# Design review: a nanobody against a DUF6916 protein

The starting design was a 124-residue nanobody (VHH), modeled against a DUF6916 domain-containing protein from Pseudomonadota, using both its CDR loops and its framework to make contact. All structures and effects on binding described here were computed, and none has been tested experimentally.

Target sequence: MELLTLEHFAAHVNETYSAQLNDNEVPFVLVEARALSTRPQQGERAAFSLLFRNGSSFLFPQQIYMMRHDSIGEVGIFLVPVAREREGFLYQAIFN

Starting nanobody: QVQLQQSGGGLVQAGGSLRLSCAASGRTSSIVYTGWFRQAPGKEREFVGGINFGRDTITYADSVRGRFTISRDDAKATVYLQMNSLKPEDTAVYYCATAVLLSGGGLRVYFVIWGQGTQVTVSS

Here is the predicted structure of the unmutated complex.
Amino acid sequence: MELLTLEHFAAHVNETYSAQLNDNEVPFVLVEARALSTRPQQGERAAFSLLFRNGSSFLFPQQIYMMRHDSIGEVGIFLVPVAREREGFLYQAIFN
Amino acid sequence: QVQLQQSGGGLVQAGGSLRLSCAASGRTSSIVYTGWFRQAPGKEREFVGGINFGRDTITYADSVRGRFTISRDDAKATVYLQMNSLKPEDTAVYYCATAVLLSGGGLRVYFVIWGQGTQVTVSS
């Protein structure tokens, strides 16, 4: 898969992506996929953001997670924690 | 633009050591994170360890904690993976990956760049 776009994710909101951590996989639910107001340059995709939810009280650190979902295969996604919820945390990824 | 060049792999006997390098060039001040990953034949790529530069935090996968050490040389824009007490199950292609901050108009946009991969083979 060469270049991921918003369309690779938009149909899969509310679906669970599995992140590799140690010998286990950690579930992140995609809760939002939204276009950012930028114009793509030639050969580049339009920028978009993804918001993931994980319900664990453990705060997963900012890092690149190997994320897996049937629609995209396996891809490294840089997640940044952006909010605490009543149960768990929200994490943002931004693609350019 | 940021580019990554990996080096330092090879063949080593069990119990031995290797040091991998991930040298960045270009707009290296925009790098906020470097991680090491590995992929053994027939397996999925897995996290080994990583460093957040702004927070100076280093995280390791459980399977390598105590044996592998991540360090950096900011003057050379290089991150190292020191691998000690190597085991045959550490045999894999090792990749570094960086998250690069691109800023414009108040947006914080991150771009992930991968190194080319380096083979590590640990013989029993």

Numbering runs sequentially along each chain, without an antibody scheme, and residues belong to the binder unless assigned to the target.

Val32 and Tyr33 of CDR1, with Ala99, Tyr110 and Val112 of CDR3, covered a hydrophobic patch around target Ile64 and Phe78. Framework residues Phe37, Arg45 and Trp114 lay against target Met66, and Glu44 formed a salt bridge with target Arg68. Asn52 of CDR2 hydrogen-bonded to target Gln62, as did framework Asp62 to target Asn22.

Each variant was built from and compared with the reference, the best design up to that point.

## Alanine 99 to tryptophan, valine 109 to tyrosine

This pair of CDR3 changes was predicted to give a far worse binder. Ala99 had rested on target Phe78, and Val109 on target Ile94 and Asn96. The variant could not be placed reliably, perhaps because one or both rings were too bulky.

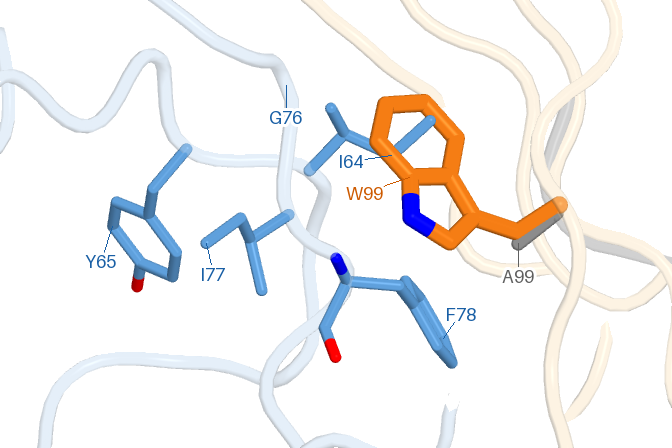
Alanine 99 to tryptophan, overlaid on the earlier pose near target Ile64 and Phe78, with the old side chain gray, the new one orange and target residues blue. Throughout, dashed lines are the polar contacts of just the one model drawn; some don't hold up in repeat predictions, and the text doesn't count them.

## Tyrosine 110 to phenylalanine, valine 112 to alanine

My read of the prediction for these CDR3 changes was a large loss in affinity. Tyr110 had covered target Phe78 and Val80, while Val112 met target Ile64. No dependable pose emerged, and either the missing hydroxyl or the reduced hydrophobic bulk could have been responsible.

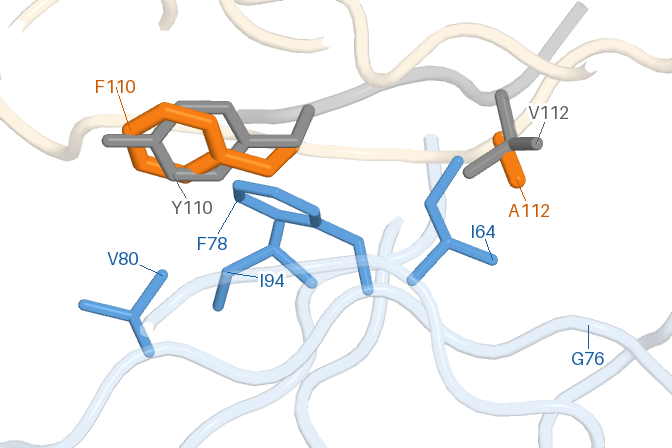
Tyrosine 110 to phenylalanine and valine 112 to alanine, with target Ile64, Phe78 and Val80.

## Valine 32 to tyrosine, valine 112 to leucine

According to the prediction, this combination made the binder worse at holding the target. Tyr32 kept valine's contact with target Phe78 and hydrogen-bonded to target Gln62, while Leu112 reached beyond target Ile64 to Gly76. However, Asn52 lost a hydrogen bond to that same glutamine, suggesting that the larger side chains disturbed the existing fit.

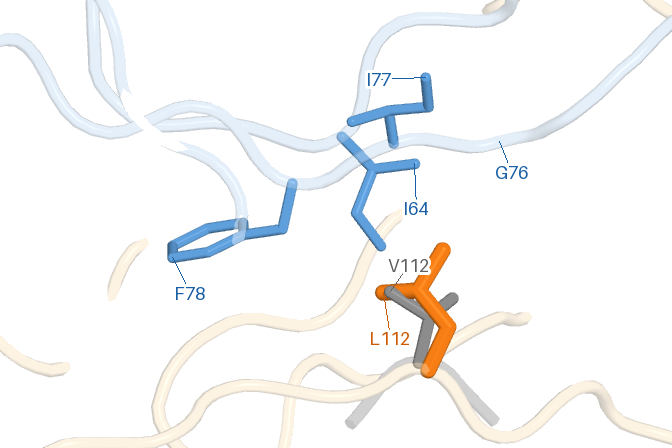
Valine 112 to leucine, with target Ile64, Gly76 and Phe78.

## Threonine 98 to serine, glycine 104 to proline

In silico, these CDR3 changes raised affinity, and the variant became the reference. Position 98 only grazed target Ile64 before and after, and position 104 made no lasting contact. Proline may have stiffened the loop, but the contacts offered no explanation and neither change was tested alone.

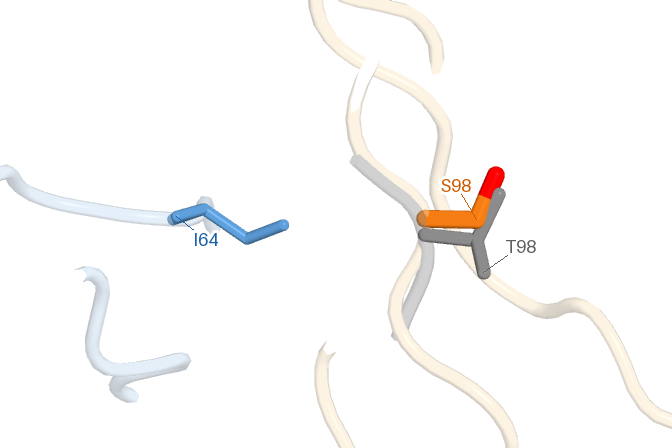
Threonine 98 to serine, with target Ile64.

## Arginine 108 to tyrosine, valine 112 to tyrosine

The double-tyrosine CDR3 variant was expected to bind far worse. Arg108 had only brushed target Ile94, whereas Val112 sat against target Ile64. The modeling found no convincing arrangement, possibly reflecting crowding at 112, although the lost arginine could also have mattered.

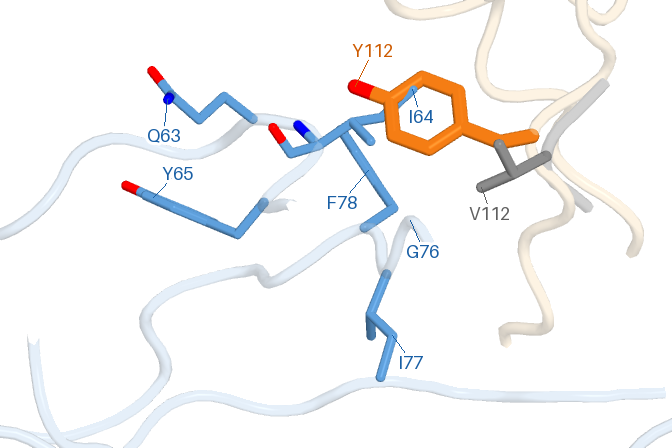
Valine 112 to tyrosine, overlaid on the earlier pose near target Ile64 and Phe78.

## Serine 98 to phenylalanine

This change weakened predicted binding. The ring made no more than serine's glancing contact with target Ile64, and framework Phe47 lost its contact with target Leu21. The added bulk seemed to unsettle the interface indirectly.

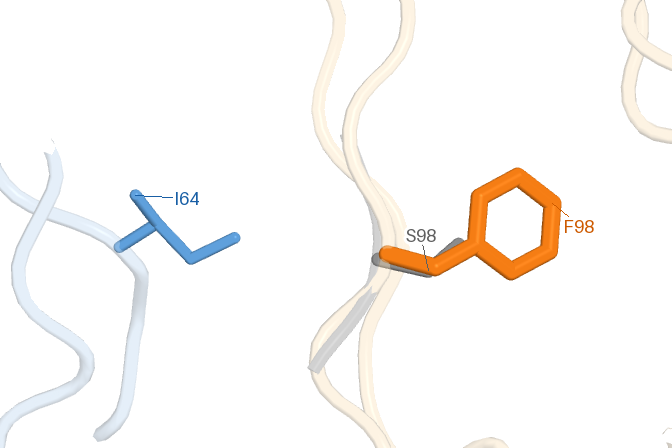
Serine 98 to phenylalanine, with target Ile64.

## Asparagine 52 to leucine, valine 109 to tryptophan

The modeled result of this pairing was a worse binder. Leu52 still touched target Gln62 but could not make asparagine's hydrogen bonds. Trp109 kept target Ile94 and Asn96, lost Phe95, and reached Leu36 and Ala47. The broader hydrophobic contact may have failed to repay the lost polar ones.

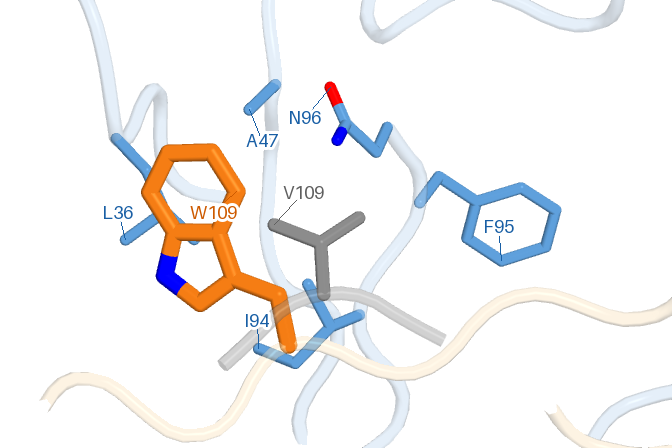
Valine 109 to tryptophan, with target Leu36, Ala47 and Ile94 through Asn96.

## Alanine 99 to phenylalanine

I read the prediction for this change as a steep drop in affinity. Ala99 had nestled against target Ile64 and Phe78, and with phenylalanine the binder had no trustworthy placement. This single change suggested that the site lacked room for a ring.

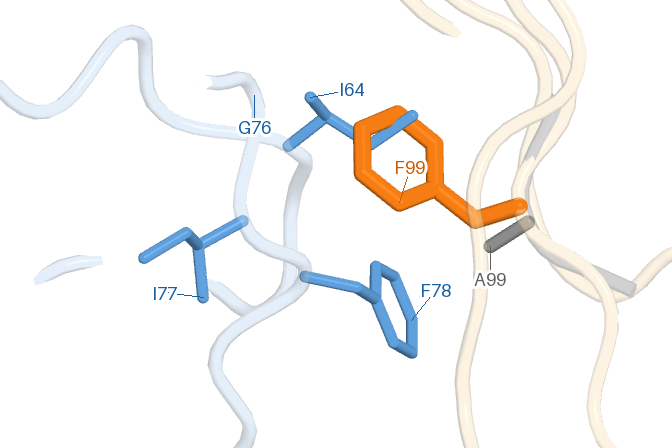
Alanine 99 to phenylalanine, overlaid on the earlier pose near target Ile64 and Phe78.

## Asparagine 52 to leucine, valine 112 to methionine

The prediction had this variant holding the target far less well. It removed the side chain that hydrogen-bonded to target Gln62 and lengthened the one facing target Ile64, leaving the pose uncertain. Leu52 had allowed a pose earlier, which cast suspicion on Met112 without isolating it.

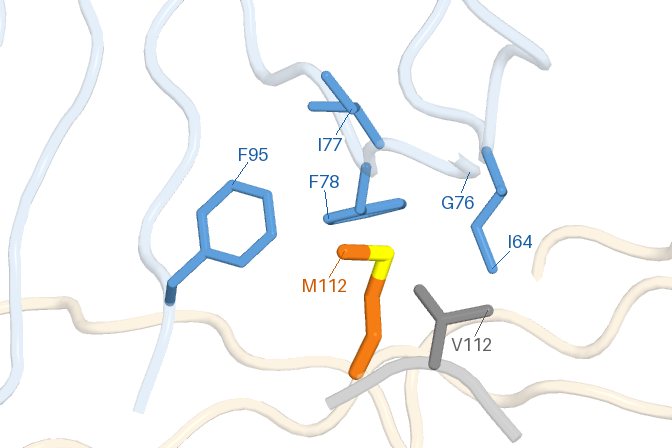
Valine 112 to methionine, with target Ile64, Gly76 and Phe78.

## Valine 109 to threonine

In silico, this change left affinity about the same, and it was not kept. Threonine, shaped like valine but more polar, retained target Ile94 and Asn96 while losing Phe95. Elsewhere, Glu44 gained a hydrogen bond to target Gln20, possibly offsetting that loss.

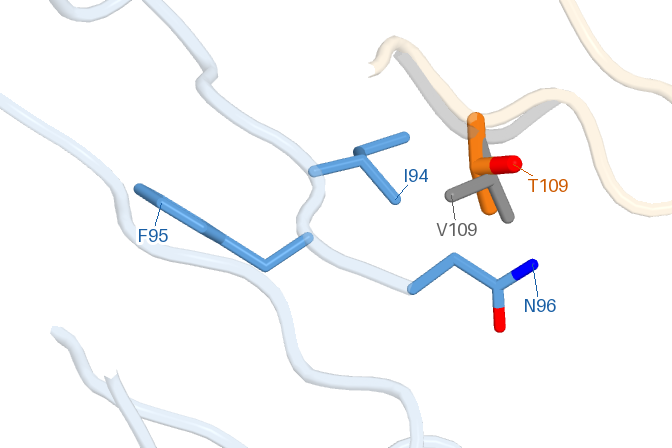
Valine 109 to threonine, with target Ile94, Phe95 and Asn96.

## Alanine 99 to valine

The Val99 variant was predicted to bind about equally well, so alanine stayed. Valine met the same target residues, Ile64 and Phe78, but Val32 lost its own contact with that phenylalanine. The site apparently accepted modest growth without rewarding it.

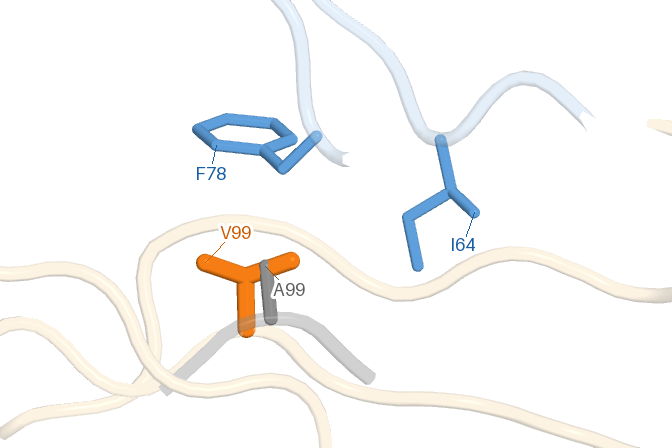
Alanine 99 to valine, with target Ile64 and Phe78.

## Tyrosine 33 to serine, threonine 59 to asparagine

Together these changes greatly weakened computed binding. Ser33 kept target Phe78 but lost tyrosine's contacts with target Gln63 and Ile64. In CDR2, position 59 went from skimming target Gln63 to resting on target Pro61. The binder shifted and Asn52 lost a hydrogen bond to target Gln62, plausibly because the ring had anchored the pose.

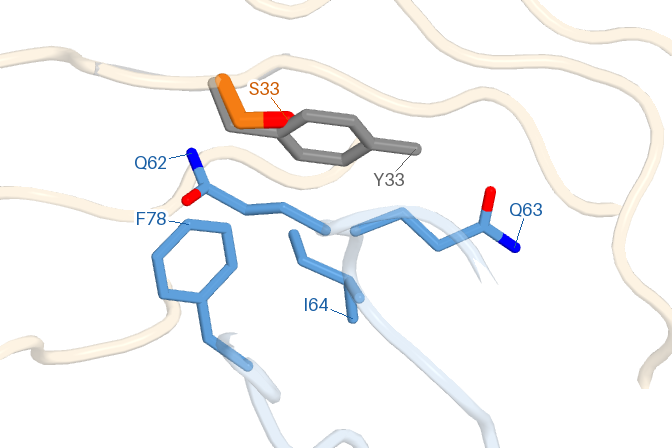
Tyrosine 33 to serine, with target Gln63, Ile64 and Phe78.

## Asparagine 52 to aspartate, serine 103 to arginine

This pair gave a better binder in the modeling and became the reference. Asp52 kept a hydrogen bond to the side chain of target Gln62 but lost the backbone bond and close packing. Position 103 in CDR3 had no persistent target contact as either residue, so the contacts left the gain unexplained.

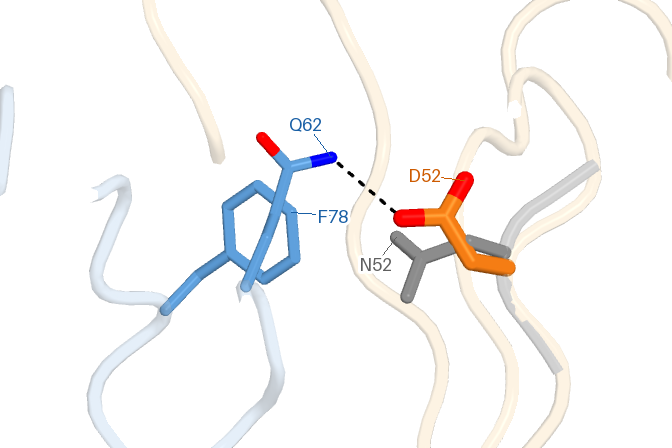
Asparagine 52 to aspartate, with target Gln62 and Phe78.

## Alanine 99 to tyrosine

My reading here was a large predicted loss in affinity. Where alanine had fitted against target Ile64 and Phe78, tyrosine yielded no credible complex. Together with the phenylalanine and valine results, this pointed to a size limit.

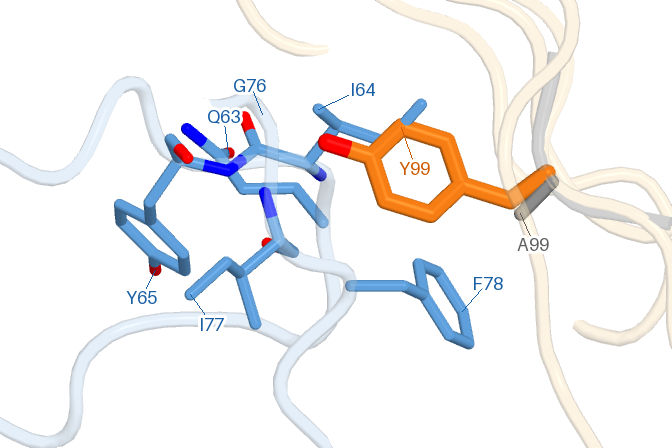
Alanine 99 to tyrosine, overlaid on the earlier pose near target Ile64 and Phe78.

## Phenylalanine 111 to histidine

According to the prediction, this CDR3 change improved the binder's hold, and it was carried into the reference. Phe111 had made no consistent target contact, whereas His111 hydrogen-bonded to target Asn96. A ring with polar nitrogens appeared better suited to this polar end of the target chain.

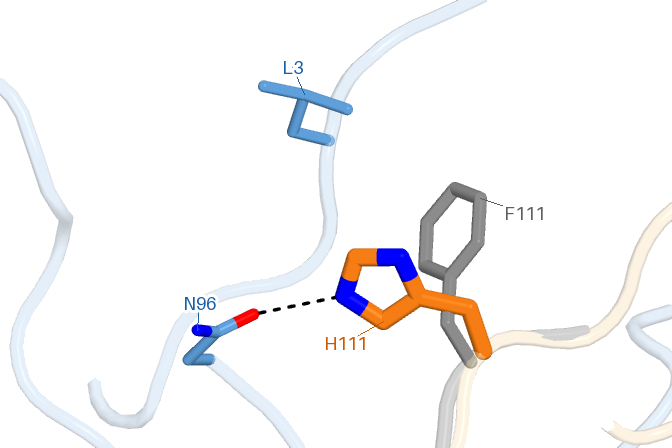
Phenylalanine 111 to histidine, with target Leu3 and Asn96.

## Valine 109 to isoleucine

In silico, this change made no real difference to affinity, and valine was retained. In this reference, Val109 touched target Phe95 and Asn96, and isoleucine added target Ile94. As with threonine, the position seemed tolerant of similarly branched side chains.

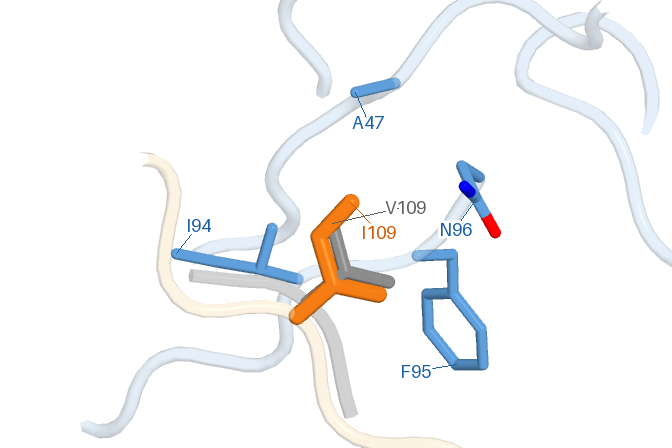
Valine 109 to isoleucine, with target Ile94, Phe95 and Asn96.

## Aspartate 52 to asparagine

The reverted variant was expected to bind about as well, and aspartate remained. Asparagine kept the side-chain hydrogen bond to target Gln62 and restored the backbone one. This suggested that the earlier gain owed more to Arg103, although His111 had been added since.

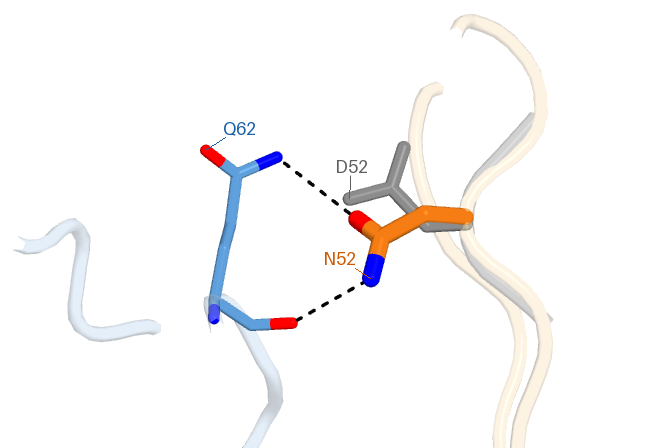
Aspartate 52 to asparagine, with target Gln62.

## Tyrosine 33 to arginine, serine 98 to glycine

These changes sharply weakened predicted binding. Tyr33 had spanned target Gln63, Ile64 and Phe78, while Ser98 lay at the fringe of target Ile64. No reliable pose remained. A charged side chain probably suited the hydrophobic patch poorly, though glycine could also have loosened CDR3.

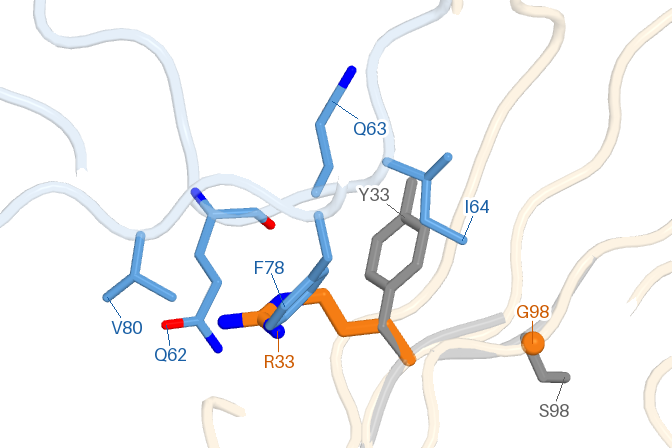
Tyrosine 33 to arginine and serine 98 to glycine, overlaid on the earlier pose near target Gln63, Ile64 and Phe78.

## Tyrosine 110 to leucine

This change produced a far worse binder in the modeling. Leucine kept both the contact with target Phe78 and the backbone-to-backbone hydrogen bond with target Ile94, so the contacts did not explain the drop. Tyrosine's flat ring or its hydroxyl may have supported the fit.

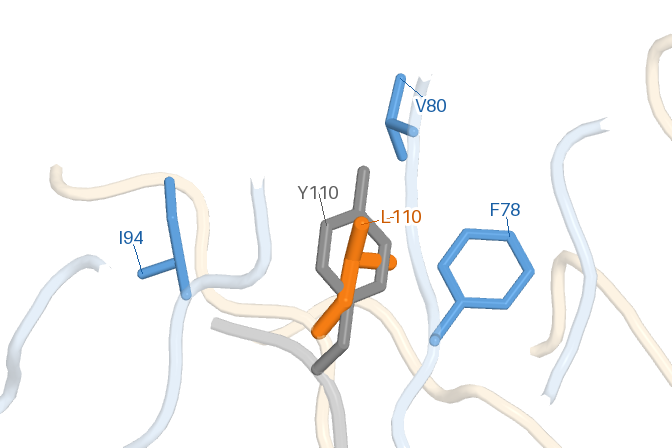
Tyrosine 110 to leucine, with target Phe78, Val80 and Ile94.

## The final design

The best design carried Asp52, Ser98, Arg103, Pro104 and His111. It was predicted to bind far better than the start, with a confidently modeled interface.

Final nanobody: QVQLQQSGGGLVQAGGSLRLSCAASGRTSSIVYTGWFRQAPGKEREFVGGIDFGRDTITYADSVRGRFTISRDDAKATVYLQMNSLKPEDTAVYYCASAVLLRPGGLRVYHVIWGQGTQVTVSS

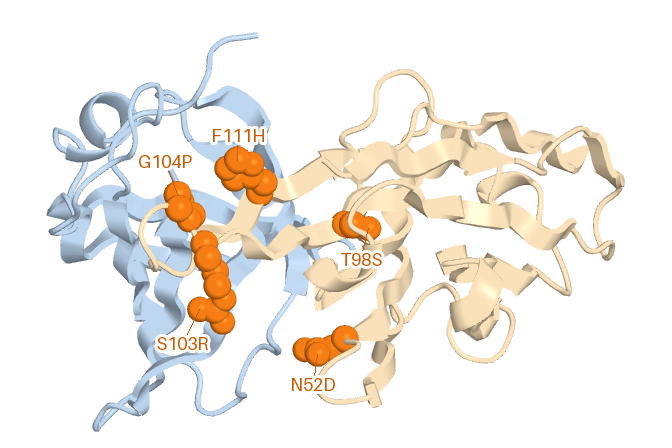
The final complex, with the target pale blue, the binder pale orange and side chains that differ from the start as orange spheres.

## What this target wants from a binder

The predictions favored preserving the cover over target Ile64 and Phe78: tyrosine at binder position 110, alanine or valine at 99, and probably Tyr33, Val32 and Val112, although those three were changed only in pairs. The framework contacts with target Met66, Arg68 and Asn22 persisted, but the binder residues making them were never varied.

Around that core, the models favored asparagine or aspartate at 52 for target Gln62, histidine at 111 for target Asn96, and valine, isoleucine or threonine at 109. Ser98 with Pro104 was worth keeping, as was Arg103, though their benefit had no clear basis in target contacts.

The predictions argued against aromatic rings at 99, phenylalanine at 98 and leucine at 110. They also advised caution about replacing Tyr33, resizing Val112 or making position 52 nonpolar, since every variant that did so fared worse.